Biochemist: The target is the copper chaperone CopZ from Flavobacteriaceae, or possibly one domain of it: MNTTVEIQNLKCSGCENTIVRRLNTLEGIRNILVNMEDSTLSFEYDTLLNLEELKRNLRKIGYPITGDANNLTTKTKSYIACAVGSMAK

The starting design is a 71-residue minibinder: PPPPSEAALERKLERLVRRIAAFRRLGLRRDRDGRRSQIEAFEELRRILPDIDDDPDLNEQMDRLERLIRA

Co-folded model of the target and the binder:
């Protein structure tokens, strides 16, 4: 199954690296693509459980799907993740 | 004096992160003063972080960021 979701807090190309690295560890998730222009994440998933785990992981790393809560904690995580991703290149 | 607001903390966080990443994004060399500035900003970020959240994933990202700064 293929889907595209809009995510919050995408700020720089470093964010993409962090998102892709984290989500590639998930079972049943493949072909991850981040579109910085649209602030969207596209991917293939096998089950609804895989999709829910992906949403949970996005919240944990600071890039909640649009509609999910976006508080100081998630914004802080995204700032740090962006810096890590930028420097890791 | 009242404690900092969430908005003030967010601005401080953004400012600290930008200082940490600025040398890499701008192609600037990390001389002694630049490295000290990065380390100072990182230490301030680490100091304020527990007031925001104590999350193992966040702590892991902070450890990774520290390794990159000190490399």
């Amino acid at each position: 199954m293929n889907t595209t979701v809009e995510i919050q807090n995408l700020k720089c190309s470093g964010c993409e690296n962090t998102i892709v690295r984290r989500l590639n560890t998930l079972e049943g998730i493949r072909n991850i693509l981040v579109n910085m222009e649209d602030s969207t994440l596209s991917f293939e998933y096998d089950t609804l459980l895989n999709l829910e785990e992906l949403k949970r992981n996005l919240r944990k790393i600071g890039y909640p799907i649009t509609g999910d809560a976006n508080n100081l904690t998630t914004k802080t995580k995204s700032y740090i993740a962006c810096a890590v991703g930028s420097m890791a290149k | 004096p009242p404690p900092p607001s969430e908005a003030a903390l967010e601005r401080k966080l953004e400012r600290l992160v930008r200082r940490i990443a600025a040398f890499r994004r701008l192609g600037l060399r990390r001389d002694r003063d630049g490295r000290r500035s990065q380390i100072e900003a990182f230490e301030e970020l680490r100091r304020i972080l527990p007031d925001i959240d104590d999350d193992p994933d966040l702590n892991e990202q902070m450890d990774r960021l520290e390794r990159l700064i000190r490399a």

Where do they meet?

Structural biologist: Mainly along the target's helical stretch from Leu72 to Met87, which faces the binder's first and third helices and the end of its second. Every structure and effect here is computed, and none is measured. Each step is compared with the reference, the best design so far.

Biochemist: The first step makes D57T, Q61N and L68Q in the binder. Asp57 pairs with target Lys60, Gln61 grazes the surface around target Ile80, and Leu68 rests on target Val84, Met87 and Ala88. Do these substitutions strengthen binding?

Structural biologist: No, predicted binding stays roughly where it was. Thr57 hydrogen-bonds to target Arg22, Asn61 to target Thr18 and Arg21, and Gln68 to the backbone of target Val84. These may merely offset the lost salt bridge and packing.

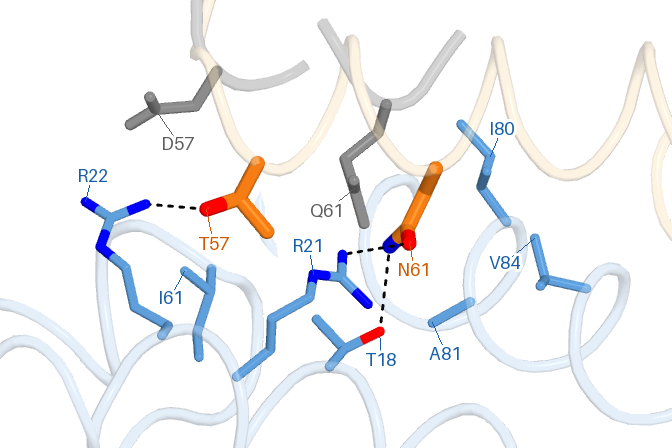
Q61N and D57T near target Thr18, Arg21, Arg22 and Ile61, with old side chains gray, new ones orange and target residues blue. These views use one predicted model apiece and draw its polar contacts as dashes; the discussion ignores those that don't recur across predictions.

Biochemist: Next come V17F, D53Y and L58N. Val17 touches target Tyr79, Asp53 target Thr73, and Leu58 target Lys77 and Ile80. What is the consequence?

Structural biologist: Decline, and a large one: no reliable bound arrangement is predicted. Added bulk or the loss of a hydrophobic leucine could be responsible, but I cannot separate them.

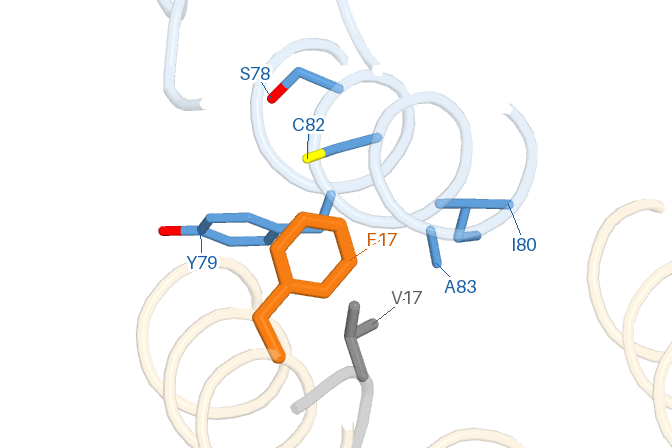
V17F laid onto the earlier design's pose, near target Tyr79, Ile80 and Ala83.

Biochemist: Take E6D, L13M and Q61E. Glu6 lies against target Leu72, Leu13 against target Thr76, and Gln61 makes only glancing contact. Is this a better binder?

Structural biologist: No, it is predicted to be on par. Asp6 and Met13 keep the same partners, and Glu61 forms a salt bridge with target Arg22, whose benefit may be canceled by the cost of shedding water.

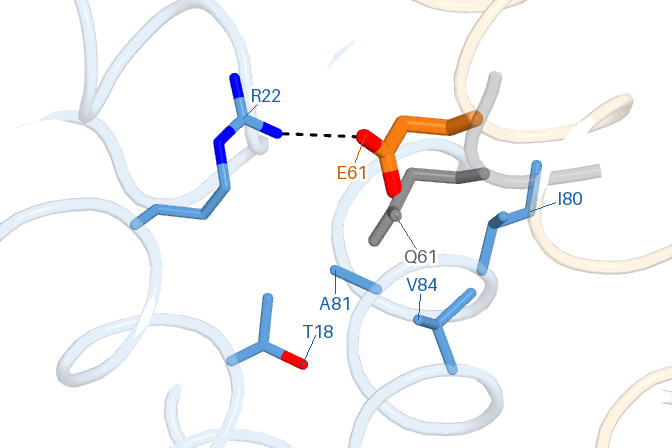
Q61E near target Thr18, Arg22 and Val84.

Biochemist: Arg24 hydrogen-bonds to the backbone of target Met87 and Lys89. Does R24K tighten the hold?

Structural biologist: No, the modelled hold hardly changes. Lys24 finds no lasting partner, so those hydrogen bonds seem dispensable.

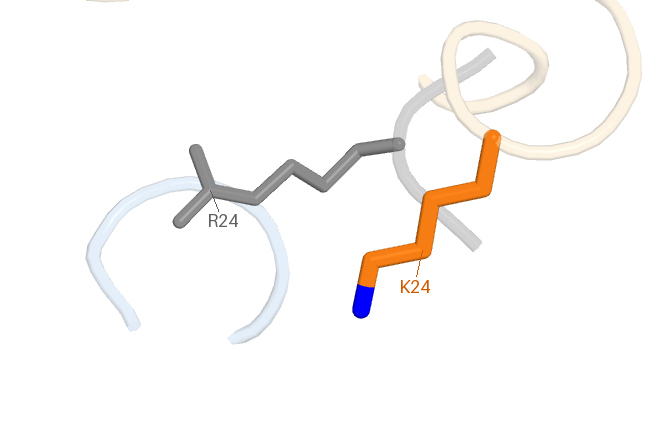
R24K with the old binder laid onto the new pose, and no target residue near enough to draw.

Biochemist: Ala21, in the binder's first helix, has no consistent target contact. A verdict on A21I?

Structural biologist: Improvement, in the prediction, so this becomes the reference. Ile21 reaches target Ala83, Ser86 and Met87, probably covering a largely nonpolar patch that alanine is too short to reach.

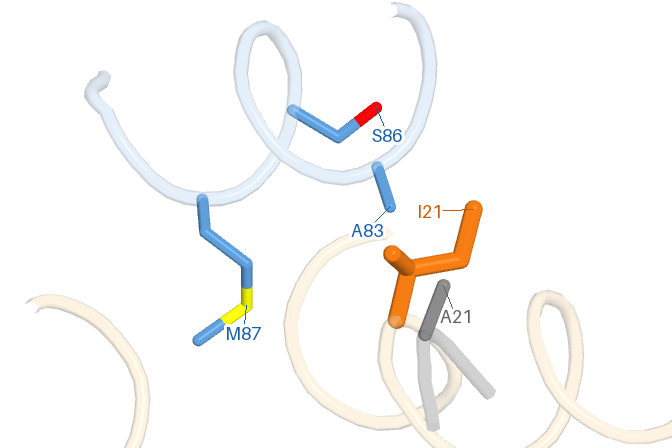
A21I beside target Ala83, Ser86 and Met87.

Biochemist: Val17 now touches target Tyr79 and Ala83. Is the V17S version better than this reference?

Structural biologist: No, they are computed to be level. Ser17 still meets Tyr79, though it gives up Ala83, and binder Glu10 loses its hydrogen bond to Tyr79. A small side chain apparently suffices at 17.

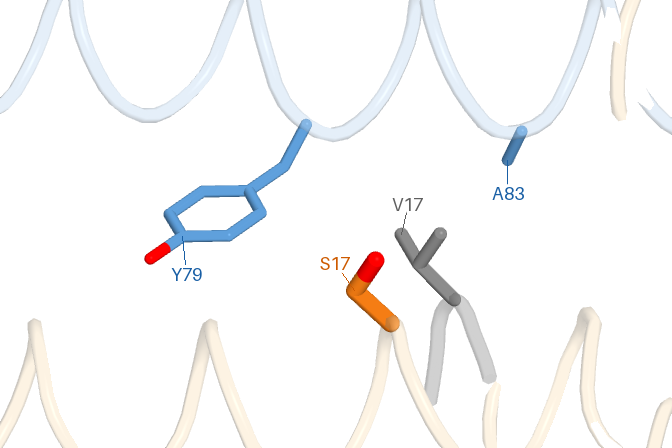
V17S beside target Tyr79 and Ala83.

Biochemist: Suppose V17S comes with L9I, where Leu9 sits against target Leu72. Does that strengthen binding?

Structural biologist: No, expected binding is about the same. Ile9 keeps the Leu72 contact, as suits a swap between similar hydrophobic residues, and Ser17 behaves as before.

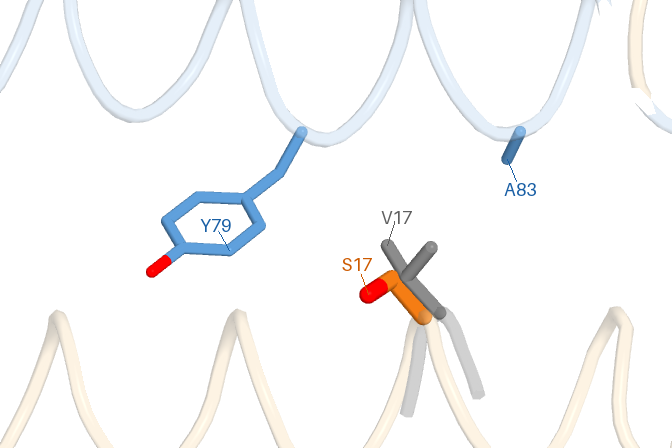
V17S, here in the variant with L9I, near target Tyr79 and Ala83.

Biochemist: Now E6D with Q61M. Glu6 touches target Leu72, and Gln61 brushes target Ile80, Ala81 and Val84. Your summary?

Structural biologist: A predicted improvement, and both substitutions carry forward. Asp6 stays on Leu72, while Met61 settles against target Lys77, Ile80 and Ala81. Flexible, nonpolar methionine plausibly suits this surface better than the polar residues tried there, although neither substitution is tested alone.

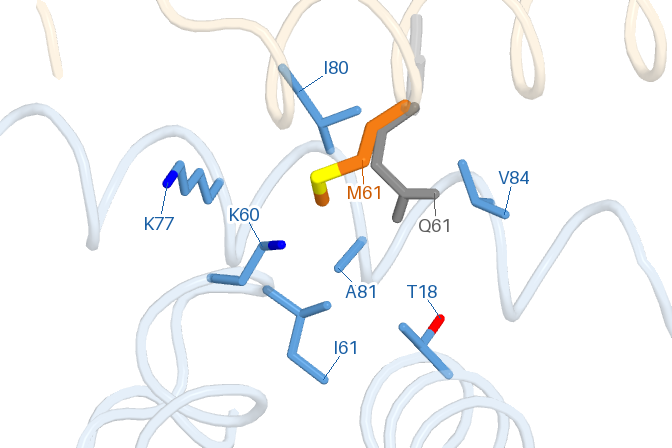
Q61M among target Ile61, Lys77, Ile80 and Ala81.

Biochemist: Then L13I and R24S. Leu13 contacts target Thr76 and Tyr79, and Arg24 still bonds to the target backbone. Is this the better binder?

Structural biologist: Yes, it is predicted to be, and it becomes the reference. Ile13 keeps both partners, while Ser24 only skims target Ser86 and Met87. Those backbone bonds again look unnecessary, but the contacts do not explain the gain.

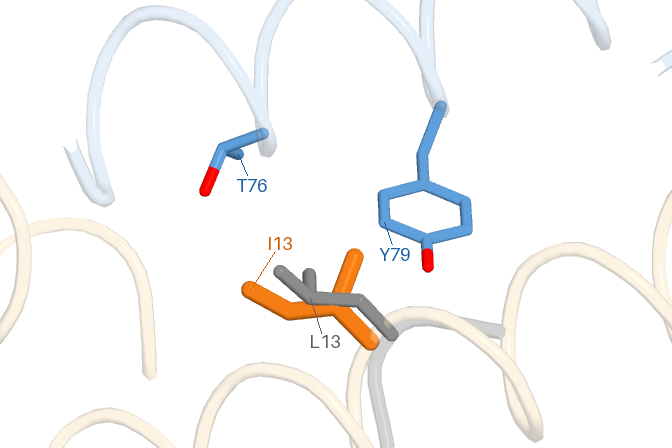
L13I against target Thr76 and Tyr79.

Biochemist: Glu10 forms a salt bridge with target Lys75 and a hydrogen bond with target Tyr79. Does E10Y strengthen the grip?

Structural biologist: No, predicted binding gets weaker. Tyr10 lies against both residues but makes neither polar interaction, and binder Leu9 leaves target Leu72. The ring may fit too poorly to repay what it gives up.

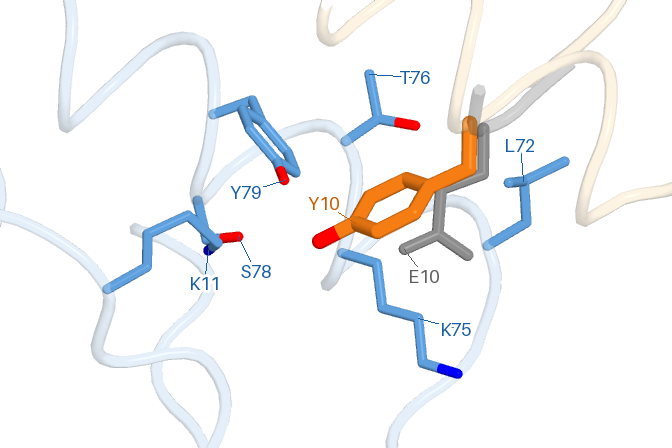
E10Y near target Leu72, Lys75 and Tyr79.

Biochemist: Consider L9I, V17S and R64E. Leu9 touches target Leu72 and Val17 target Tyr79, while Arg64 rests on target Val84 near the like charge of target Arg21. The effect?

Structural biologist: None, as modelled. All keep their packing partners, and Glu64 removes the like-charge pairing, so that repulsion probably costs little.

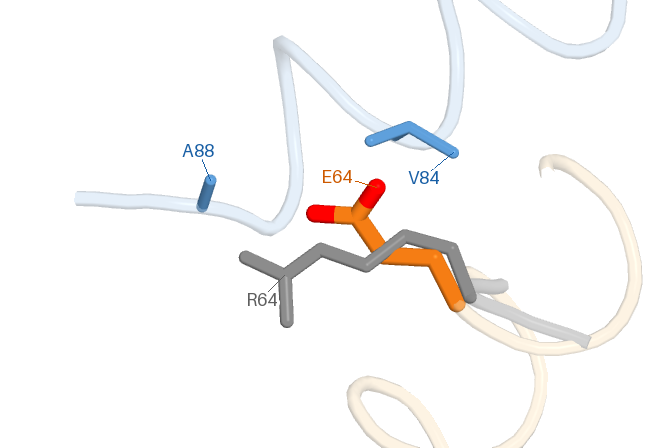
R64E near target Val84 and Ala88.

Biochemist: What about V17S, Q38M and I52F? Val17 meets target Tyr79, Gln38 grazes target Met87, and Ile52 lies across target Leu72 and Thr76. A better binder?

Structural biologist: No, a poorer one by prediction. Ser17 keeps Tyr79 and Met38 engages Met87, but Phe52 trades Thr76 for target Thr73, which binder Asp53 and Asp55 both lose. I suspect the ring crowds that loop, though Met38 could contribute.

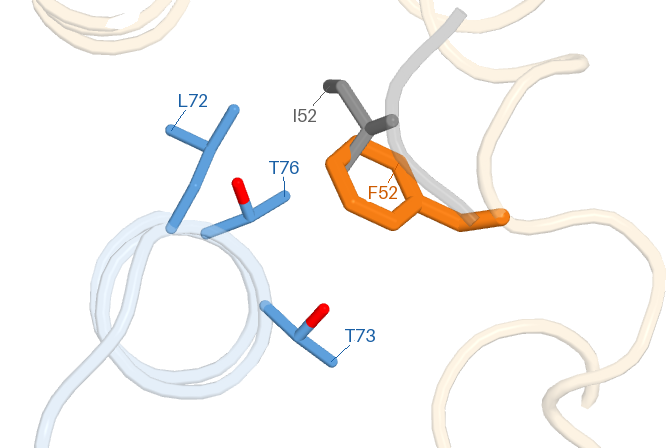
I52F near target Leu72, Thr73 and Thr76, with the old binder laid onto the new pose.

Biochemist: The next step has L9T, Q38L and D55E. Leu9 touches target Leu72, Gln38 hardly reaches target Met87, and Asp55 contacts target Thr73 and pairs with target Lys77. Is binding stronger?

Structural biologist: No, it is expected to weaken. Thr9 keeps Leu72, Leu38 has no stable partner, and Glu55 retains the salt bridge. Binder Asp53 loses its hydrogen bond to Thr73, so the longer glutamate may disturb the loop, but the cause is not isolated.

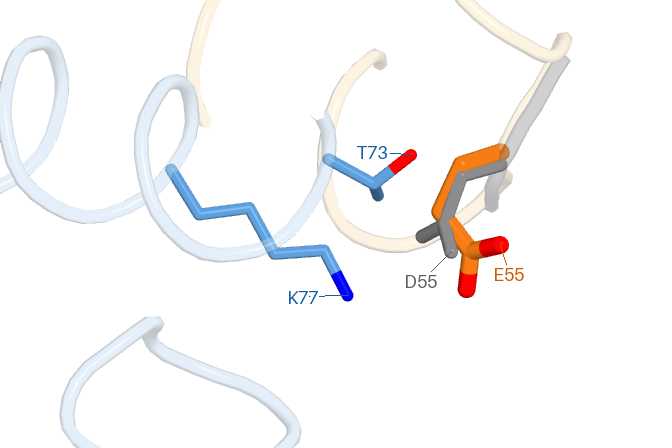
D55E beside target Thr73 and Lys77.

Biochemist: Now E14Y, D55S and M61L. Glu14 leans on target Tyr79, Asp55 pairs with target Lys77, and Met61 contacts target Ile61, Lys77 and Ala81. One word?

Structural biologist: Decline, predicted to be steep. Tyr14 still meets Tyr79, but Ser55 cannot make the salt bridge, Leu61 no longer reaches target Ile61, and binder Asp53 loses its bond to target Thr73. Several losses probably add up.

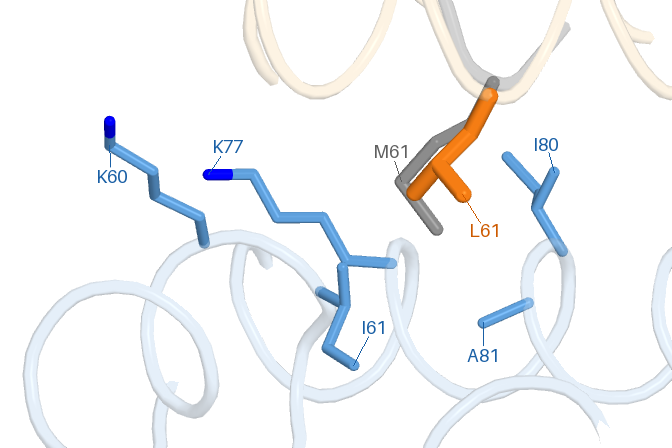
M61L among target Ile61, Lys77, Ile80 and Ala81.

Biochemist: In E14N, V17L and R25Q, Glu14 and Val17 both touch target Tyr79, while Arg25 has no regular partner. Does this version beat the reference?

Structural biologist: No, it is modelled as the poorer binder. Asn14 and Leu17 keep Tyr79, Leu17 adds target Ile80, and Gln25 grazes target Ser86. However, binder Ile13 loses Tyr79 and binder Ile52 loses target Thr76. Bulk at 17 may displace its neighbors, or asparagine may unsettle the helix.

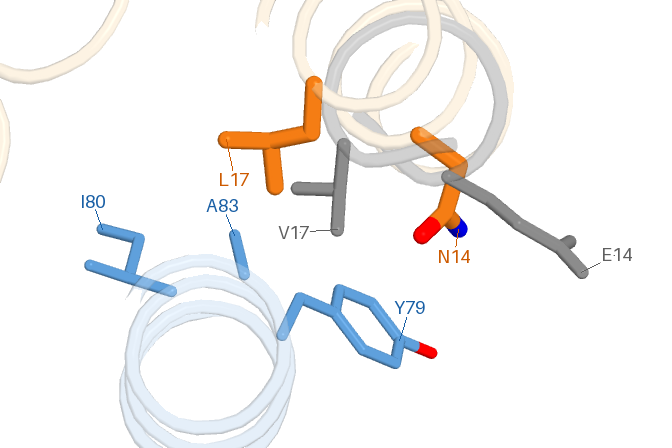
V17L and E14N near target Tyr79, Ile80 and Ala83.

Biochemist: Take E10L, E14A and A71Q. Glu10 has its polar links to target Lys75 and Tyr79, Glu14 touches Tyr79, and Ala71 has no settled contact. Do they strengthen binding?

Structural biologist: Yes, predicted binding strengthens, and all three enter the reference. Leu10 spans target Leu72, Lys75 and Tyr79, Ala14 stays on Tyr79, and Gln71 remains unengaged. Leucine may fit where tyrosine does not, replacing polar bonds with nonpolar packing, and alanine favors a helix. The credit belongs to the set.

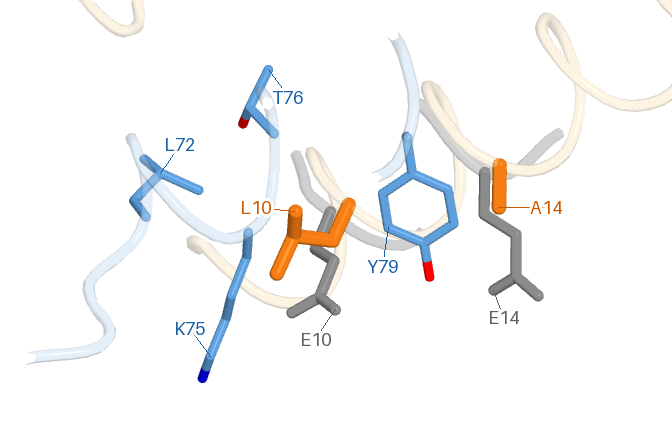
E10L and E14A near target Leu72, Lys75, Thr76 and Tyr79.

Biochemist: Leu68 rests on target Val84, Met87 and Ala88. What is the word for L68Q alone?

Structural biologist: None, since computed binding is much the same. Gln68 loses Ala88 but keeps the others and hydrogen-bonds to the Val84 backbone, apparently an even exchange.

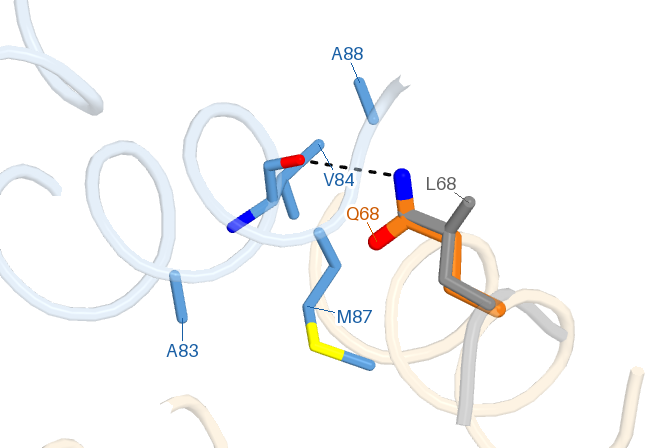
L68Q beside target Val84, Met87 and Ala88.

Biochemist: And L68Q with L10E and I52F? Leu68 sits as before, Leu10 covers target Leu72, Lys75 and Tyr79, and Ile52 touches target Leu72 and Thr76. Is that a better binder?

Structural biologist: No, it is predicted to be far poorer. Glu10 regains the Tyr79 hydrogen bond but loses Leu72, Phe52 has no dependable contact, and binder Asp53 leaves target Thr73. Since L68Q alone is neutral, the other substitutions probably do the damage by loosening the packing around Leu72.

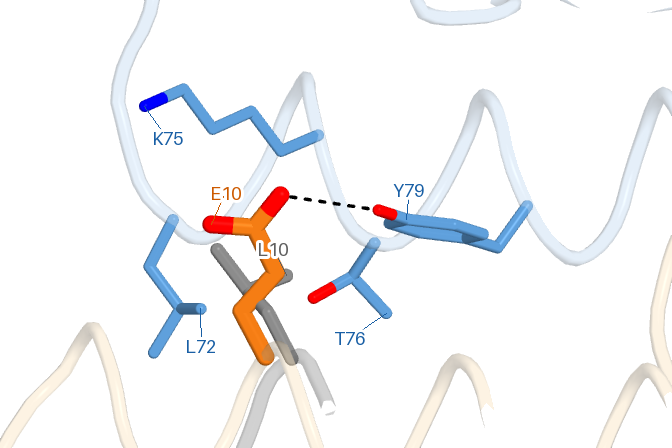
L10E near target Leu72, Lys75, Thr76 and Tyr79.

Biochemist: Which design is best overall?

Structural biologist: The one carrying E6D, E10L, L13I, E14A, A21I, R24S, Q61M and A71Q, with a confidently modelled interface and far better predicted binding than the start: PPPPSDAALLRKIARLVRRIIAFSRLGLRRDRDGRRSQIEAFEELRRILPDIDDDPDLNEMMDRLERLIRQ

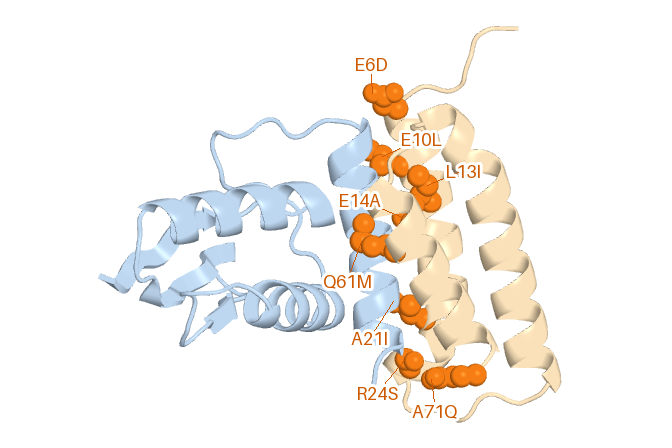
The final complex, with the target pale blue, the binder pale orange and side chains that differ from the start as orange spheres.

Biochemist: So what does this target want from a binder?

Structural biologist: The predictions favor nonpolar side chains of moderate size along the target's helical face. On the binder's first helix, that means Leu10, Ile13 and a small Ala14 around target Tyr79, with Ile21 reaching target Ala83 and Ser86. Of the substitutions kept, only A21I shows its benefit alone. On the third helix, Met61 meets target Ile61, Lys77 and Ala81, while Leu58, Met62 and Leu65 cover target Ile80 to Val84.

They also favor keeping binder Ile52 on target Leu72 and Thr76, binder Asp53 bonded to target Thr73, and binder Asp55 paired with target Lys77. Binder positions 24, 64 and 68 tolerate different polar residues, but extra polar bonds around the edge bring no evident gain.

Avoid tyrosine at binder position 10. Be wary too of anything larger than valine at 17, phenylalanine at 52, and replacing Asp55, although that evidence comes only from combined substitutions.